# Designing a minibinder against a DUF86 domain-containing protein

Target, a DUF86 domain-containing protein: MLPHETKKYFFDIAEACDLIAQFTAGKTFADYQNDPLLRSAVERQFEIAGEALCQAIRRDANVAELISNSSRIISFRNRLIHGYSTISDNVVWGVVETNLPQLTREVKALLEK

Starting binder: SNPEEEARDEDIDDEVKDIEAAASSAVSNGEITKEVLDDMISQLEKLKKEVKSPEIRKSIEKLLEKARKLRAQ

The two are predicted to dock like this:
């Protein structure tokens, strides 16, 4: 059973992940690349998820062991919040396709314990 | 090496893994384009200049080689 405060952060991560999945449902990379509103929405939700993960780890360092690729997720969030926009659209889309499902599953499983 | 360089190298390693995963996904989905490859090569060249770890530099160079081959097709 997660501590109440850690559970709050995991709920925030799950919510952000669900929104990204909703926003990208049925879309291709070409759709994503040609839709600045979609790109902004997805990036914002990844920033929220990454910040919540940072806070959860700060409160309980063991969280880093519970979430696969936690350092990569935080590093990805850090790149998104820099104002120079150096991250490629295909990298963000790759995270949606490859990392998001695993993060969603892991966080939701931890919330059910 | 000093702690700041080690921390930056670890961030670079994570960026390279994200770039590789994104490229693999784009290939699988038929979404790899010359523009995507040019972006990928540009990002990897910048990271190669900054990285201090020879091991991470070698992994960047391997990925650059693959990307350039695909770009030339």

All structures and outcomes described here are computed predictions rather than laboratory measurements.

## The middle of the binder's second helix

Q: The starting binder has no reliably modelled position on the target, so Gln43, in its second helix, has no assignable contacts. How does Gln43Gly fare?

A: It is predicted to be harmful, and the start remains the parent sequence. The placement is still uncertain, so contacts cannot explain the result, although glycine may destabilize the helix.

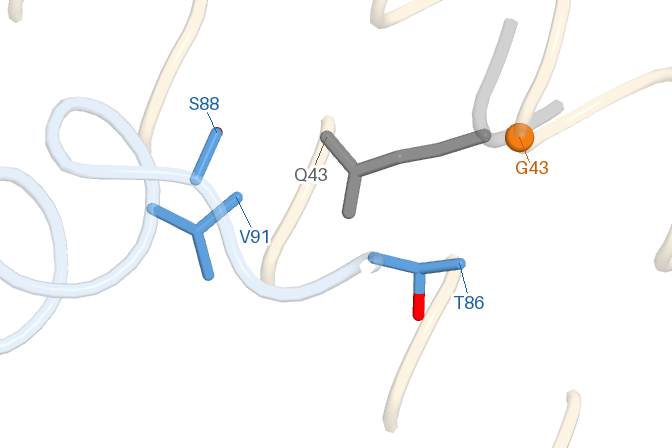
Gln43Gly near target Thr86, Ser88 and Val91, with the old side chain in gray, the new residue in orange and target residues in blue. Only one of the repeated predictions is pictured each time, with dashes for its possible hydrogen bonds; the text counts only contacts that most of the models share.

Q: What happens with Gln43Phe, which puts an aromatic ring at the same position?

A: This candidate also ranks worse and has no dependable pose. Since both removing and enlarging the side chain are unfavorable, glutamine's size or polar amide may matter.

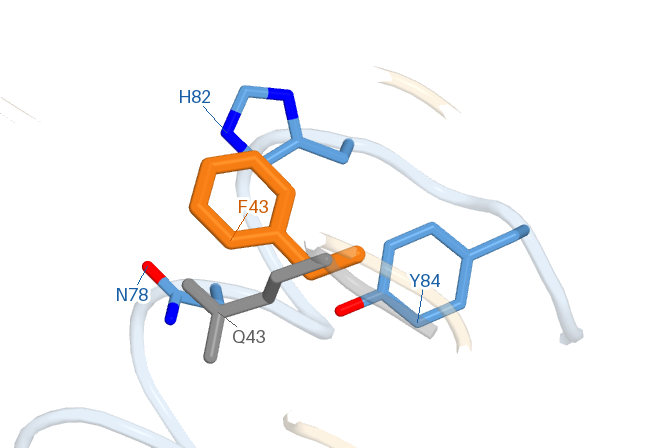
Gln43Phe, with the old binder laid onto the new pose, near target Asn78, His82 and Tyr84.

Q: The binder's neighboring Ser42 likewise has no assignable partner. What does Ser42Ala do?

A: It is predicted to be harmless, ranking about level with the parent sequence, which is retained. The docking stays unresolved, and the serine hydroxyl seems to matter little in this background.

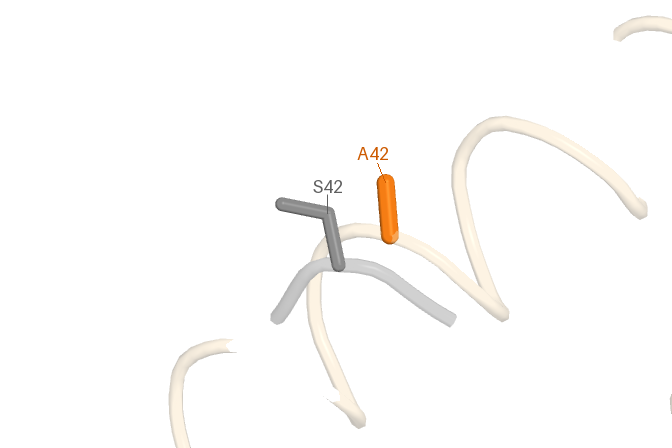
Ser42Ala, with no target residue close enough to be drawn.

## The target's arginines and the Ser88 loop

Q: Glu15 lies in the binder's first helix, with no contacts that can be trusted. How does Glu15His compare?

A: It brings a large predicted gain and becomes the parent sequence. The binder now has a well-defined pose, with His15 resting against target Arg79. A histidine ring can stack on arginine's flat guanidinium group, and removing a negative charge may also ease repulsion within this very acidic helix.

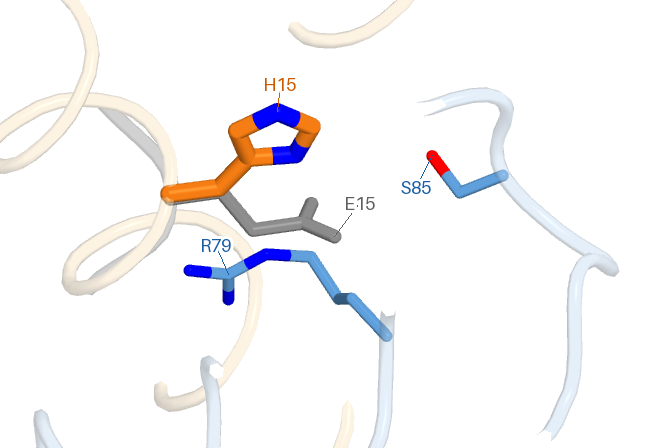
Glu15His beside target Arg79 and Ser85.

Q: In this pose, Asp18 of the binder's first helix forms salt bridges with target Arg72 and Arg79. What follows from Asp18Glu, which keeps the charge and adds a methylene?

A: The substitution is computed to be highly unfavorable, and the binder can no longer be placed with confidence. The position of the carboxylate probably matters as well as its charge.

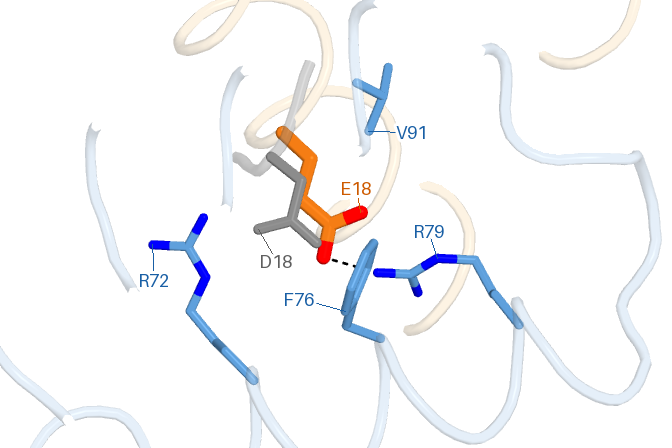
Asp18Glu with target Arg72, Phe76, Arg79 and Val91.

Q: Binder Lys17, also in the first helix, lies against target Arg72. What is the effect of Lys17Ser?

A: It is predicted to diminish binding sharply, and the pose becomes uncertain. Although lysine and arginine are both positive, their long hydrocarbon segments can pack together, and serine may be too short to do so. Serine also supports a helix less well.

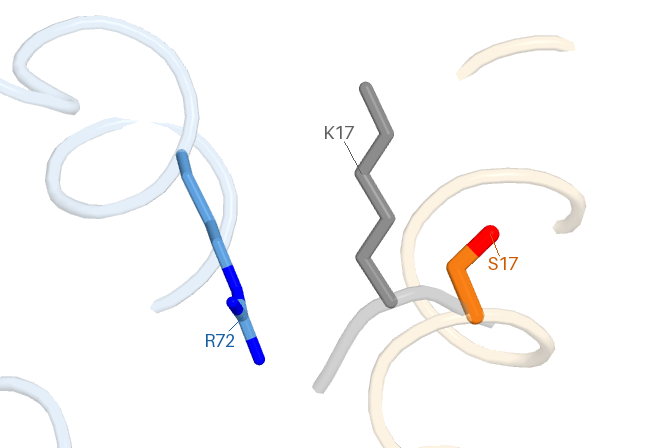
Lys17Ser beside target Arg72.

Q: Binder Gln43 now hydrogen-bonds to Ser88, in a loop of the target. How does Gln43Tyr rank?

A: Far worse, with no trustworthy docking. Tyrosine can form hydrogen bonds too, but its hydroxyl sits beyond a rigid ring and plausibly cannot stand in for the amide. Glutamine stays.

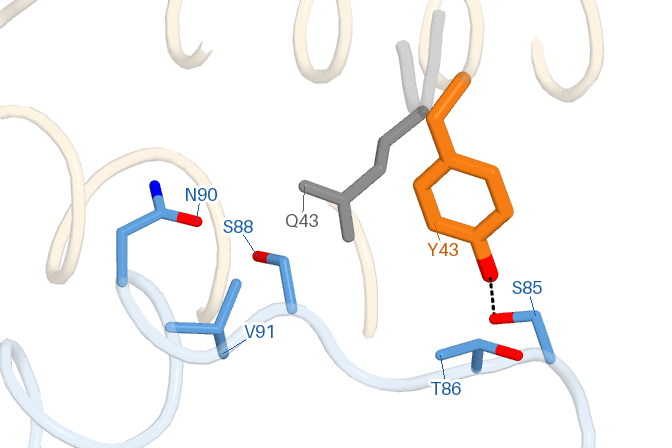
Gln43Tyr among target Ser85, Thr86, Ser88, Asn90 and Val91.

Q: Ala21, in the binder's first helix, only grazes target Arg72 and Thr98. What does Ala21Asp do?

A: It is predicted to be helpful and joins His15 in the parent sequence. Asp21 forms a salt bridge with target Arg72, which already pairs with binder Asp18. The new charge pair apparently outweighs a cost nearby, where binder Asp14 loses its hydrogen bond to target Ser75.

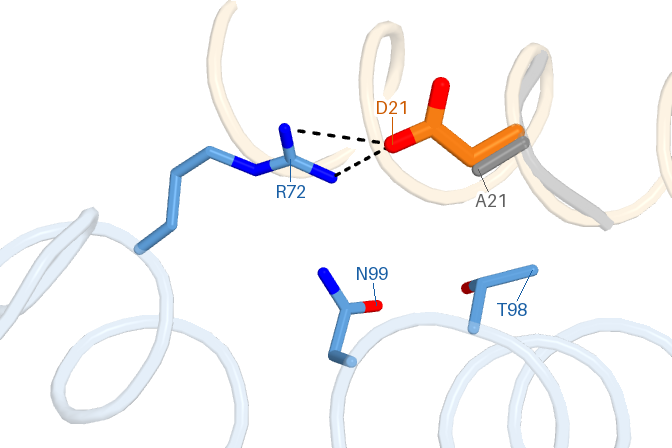
Ala21Asp with target Arg72, Thr98 and Asn99.

Q: With Asp21 in the binder, Asp18 still bridges target Arg72 and Arg79. How does Asp18Glu fare in this background?

A: It is again a large predicted loss, but this time the pose can be read. Glu18 keeps the salt bridge to target Arg79 and leans on Phe76, while the bridge to Arg72 disappears. Binder Asp11 gains a backbone hydrogen bond with target Arg79, which does not compensate. The shorter aspartate seems better shaped to engage both arginines.

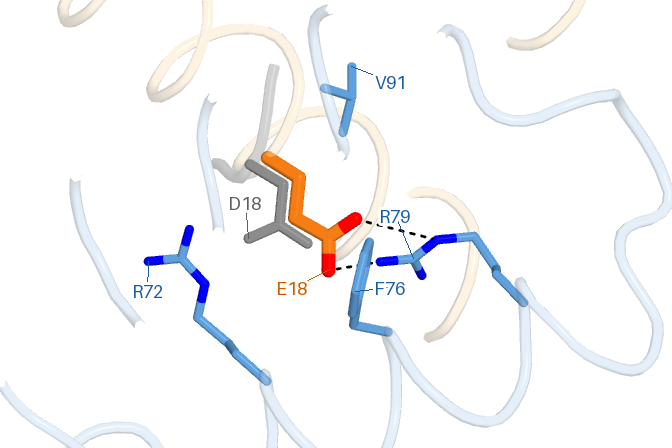
Asp18Glu in the Asp21 background, with target Arg72, Phe76, Arg79 and Val91.

Q: Binder His15 rests against target Arg79. What happens when His15Trp enlarges the ring?

A: The candidate ranks worse, so histidine stays. Trp15 lies against the same arginine, and the contacts do not account for the difference. The site may simply suit a compact, polar ring.

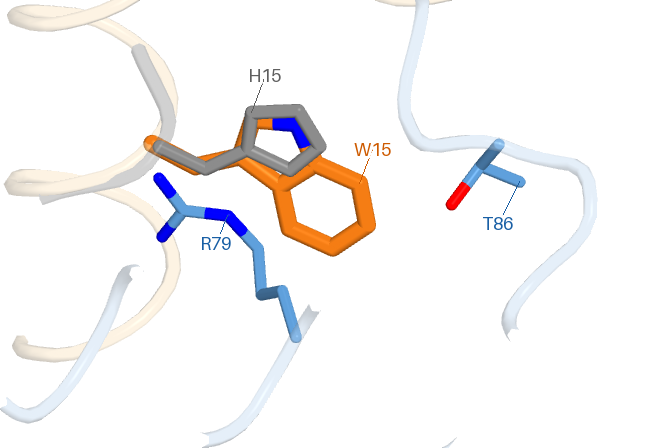
His15Trp near target Arg79 and Thr86.

Q: Asp39, in the binder's second helix, hydrogen-bonds to target Ser88. What is the result of Asp39Ser?

A: It is computed to be unfavorable, even though Ser39 also hydrogen-bonds to target Ser88. The partner is unchanged, so any explanation is tentative, but a charged carboxylate may be a better acceptor here than a neutral hydroxyl.

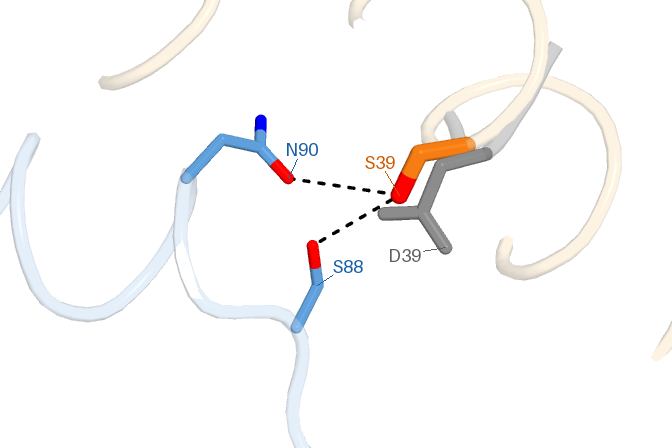
Asp39Ser beside target Ser88 and Asn90.

Q: Asp14, in the binder's first helix, sits against target Arg72 and Ser75. How does Asp14Thr compare?

A: It is predicted to be very harmful, leaving the binder without a settled position. Even with no salt bridge, aspartate may complement the nearby positive charge. Threonine removes that attraction and adds a beta-branched side chain, which helices tend to accommodate poorly.

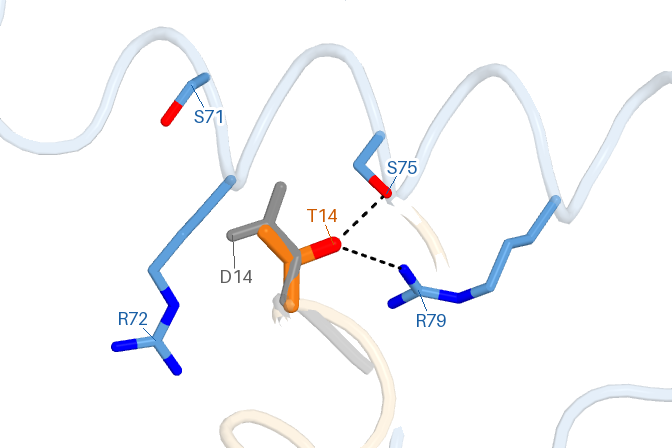
Asp14Thr with target Ser71, Arg72, Ser75 and Arg79.

## Polar contacts along the binder's helices

Q: Ser25, farther along the binder's first helix, hydrogen-bonds to target Glu97. What does Ser25Asn change?

A: The substitution is predicted to be harmless but no improvement, so the parent sequence keeps serine. Asn25 preserves the hydrogen bond and adds packing against target Glu97 and Thr98. Either small hydrogen-bond donor appears adequate, and the extra contact brings no evident benefit.

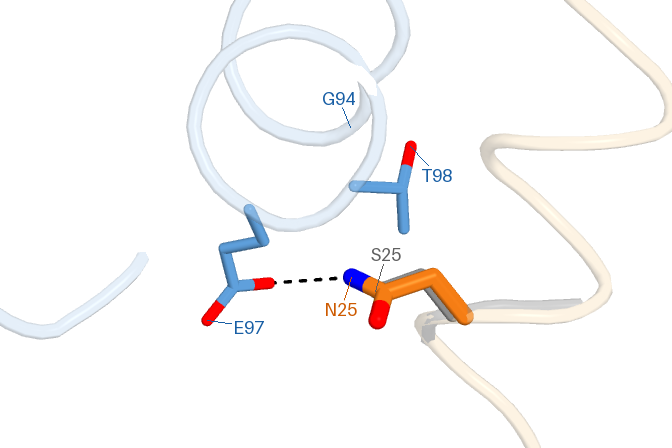
Ser25Asn near target Gly94, Glu97 and Thr98.

Q: Asp39Lys reverses the charge of a binder residue that hydrogen-bonds to target Ser88. How does it fare?

A: It ranks worse. Lys39 trades that hydrogen bond for a salt bridge with target Asp89, and binder Asp11 picks up a backbone hydrogen bond with target Arg79. Together with the serine result, this suggests that a short, charged acceptor facing target Ser88 is worth more than a salt bridge made by a flexible lysine.

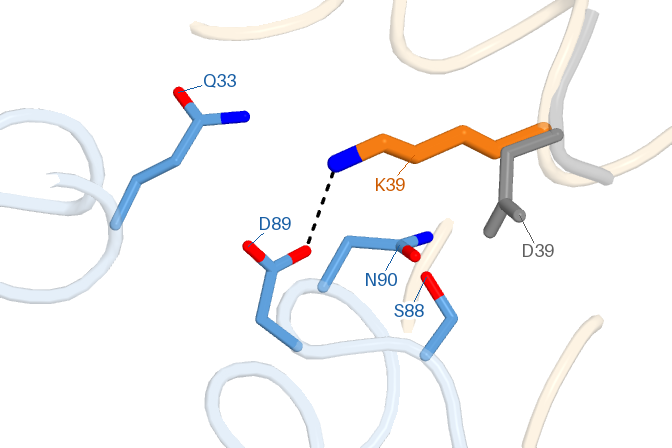
Asp39Lys with target Gln33, Ser88, Asp89 and Asn90.

Q: Asp11, in the binder's first helix, hydrogen-bonds to target Ser75 and forms a salt bridge with Arg79. What follows from Asp11Arg?

A: A large predicted loss follows, and the complex is no longer reliably modelled. The likely cause is that attraction to target Arg79 turns into repulsion.

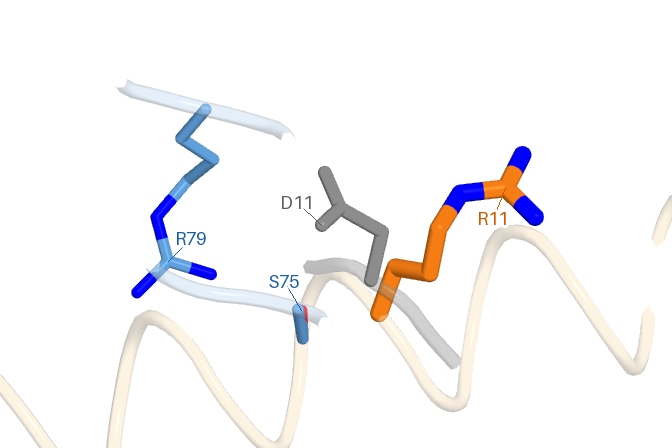
Asp11Arg beside target Ser75 and Arg79.

## The surface around target Asn90

Q: Ala26, late in the binder's first helix, makes only glancing contact with target Asn90. What is the effect of Ala26Asp?

A: It is computed to be strongly unfavorable, and no credible pose remains. A carboxylate here might be repelled by target Glu97, or lose its surrounding water without finding a positive partner.

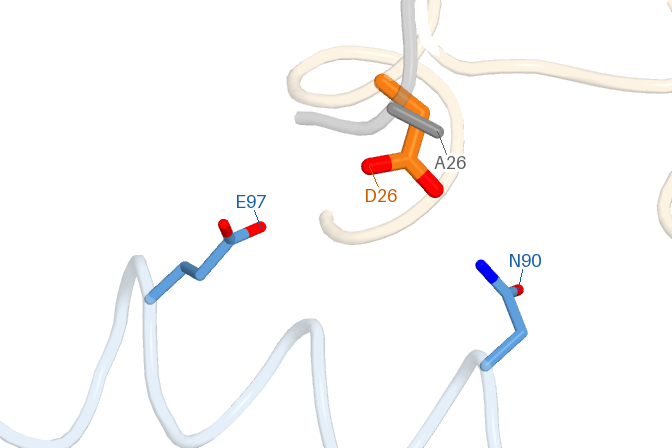
Ala26Asp, with the variant laid onto the earlier design's pose, near target Asn90 and Glu97.

Q: Starting from the same light contact with target Asn90, how does Ala26Phe fare?

A: It is predicted to boost binding greatly and is carried into the parent sequence. Phe26 nestles against target Phe29, Asn90 and Trp93, probably covering an aromatic patch that alanine cannot reach and aspartate does not suit. Other contacts shift too: binder Met40 now packs against target Asn90, and binder Gln43 hydrogen-bonds to it. Target Ser75 regains its hydrogen bond with binder Asp14 and loses the one with Asp11.

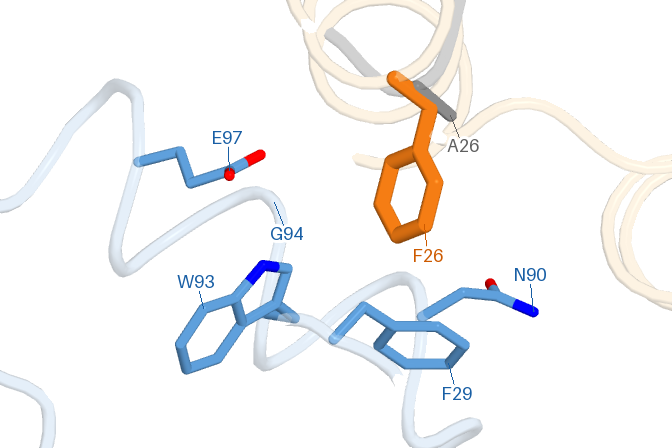
Ala26Phe among target Phe29, Asn90, Trp93, Gly94 and Glu97.

## The partners of target Arg79 and Ser88

Q: Binder Asp11 retains its salt bridge with target Arg79. What happens with the nonpolar substitution Asp11Leu?

A: It is predicted to be harmful. Leu11 touches target Ser75, but the salt bridge is gone. Both leucine and arginine rank below aspartate, which points to negative charge as the useful property here.

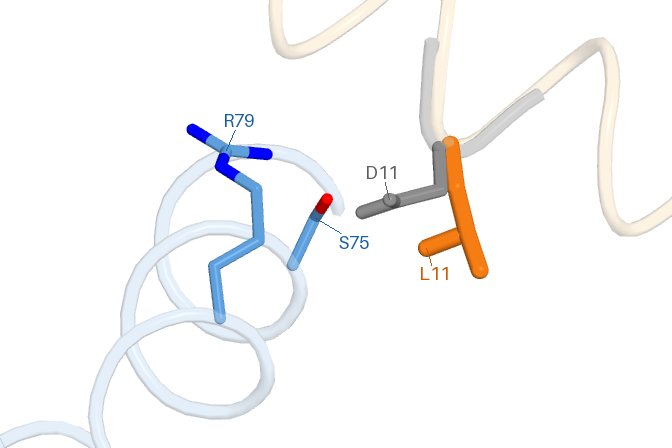
Asp11Leu beside target Ser75 and Arg79.

Q: Binder Gln43 lies against target Ser88 and hydrogen-bonds to both Ser88 and Asn90. How does the similarly shaped replacement Gln43Glu compare?

A: It ranks worse and is not kept. Glu43 merely brushes target Thr86, Ser88, Asn90 and Val91, and binder Asp39 loses its own hydrogen bonds to target Ser88 and Asn90. Glutamate lacks the amide's donor group and puts a like charge one turn from binder Asp39, either of which could disturb this network.

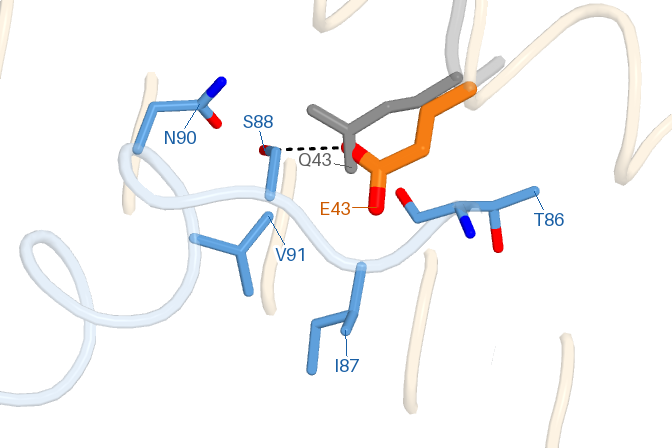
Gln43Glu with target Thr86, Ile87, Ser88, Asn90 and Val91.

## The interface as a whole

The best candidate overall is Glu15His/Ala21Asp/Ala26Phe, which ranks far better than the start and has a confidently predicted interface.

Its sequence: SNPEEEARDEDIDDHVKDIEDAASSFVSNGEITKEVLDDMISQLEKLKKEVKSPEIRKSIEKLLEKARKLRAQ

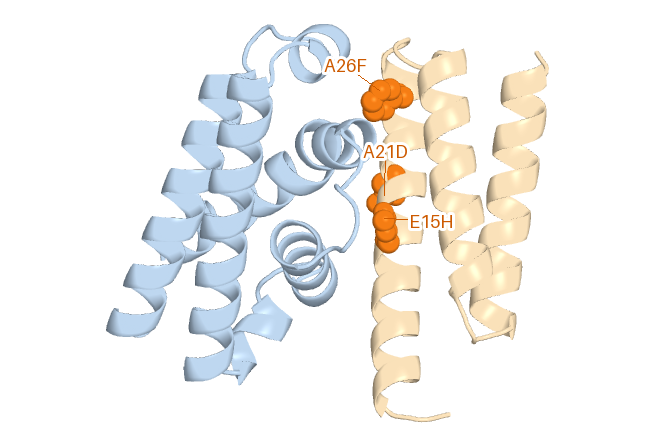
The whole final complex, with the target in pale blue, the binder in pale orange and the side chains that differ from the start as orange spheres.

The predictions favor an acidic face on the binder's first helix, opposite target Arg72, Ser75 and Arg79. Binder Asp11, Asp18 and Asp21 supply the salt bridges, while Asp14 hydrogen-bonds to the serine. Length matters at position 18, where glutamate is a poor substitute. Beside these acids, the favored binder residues are a compact histidine ring at 15 and a long lysine at 17, each lying against a target arginine.

Farther along, the predictions favor an aromatic side chain at binder position 26, set against target Phe29, Asn90 and Trp93. Binder Val36 and Met40 add packing nearby, although no candidate tests them. Position 25 accepts either serine or asparagine as a donor to target Glu97. On the binder's second helix, an acid at 39 and a neutral amide at 43 are preferred for hydrogen bonding to target Ser88 and Asn90.

The binder substitutions to avoid, according to the predictions, are those that remove the acids at 11, 14 or 39, lengthen Asp18, shorten Lys17 or enlarge His15. Negative charge is disfavored at 26 and 43, as are glycine and aromatic rings at 43. The favored pattern is acids facing the target's arginines, a ring facing its aromatic patch, and well-fitted polar groups facing its Ser88 loop.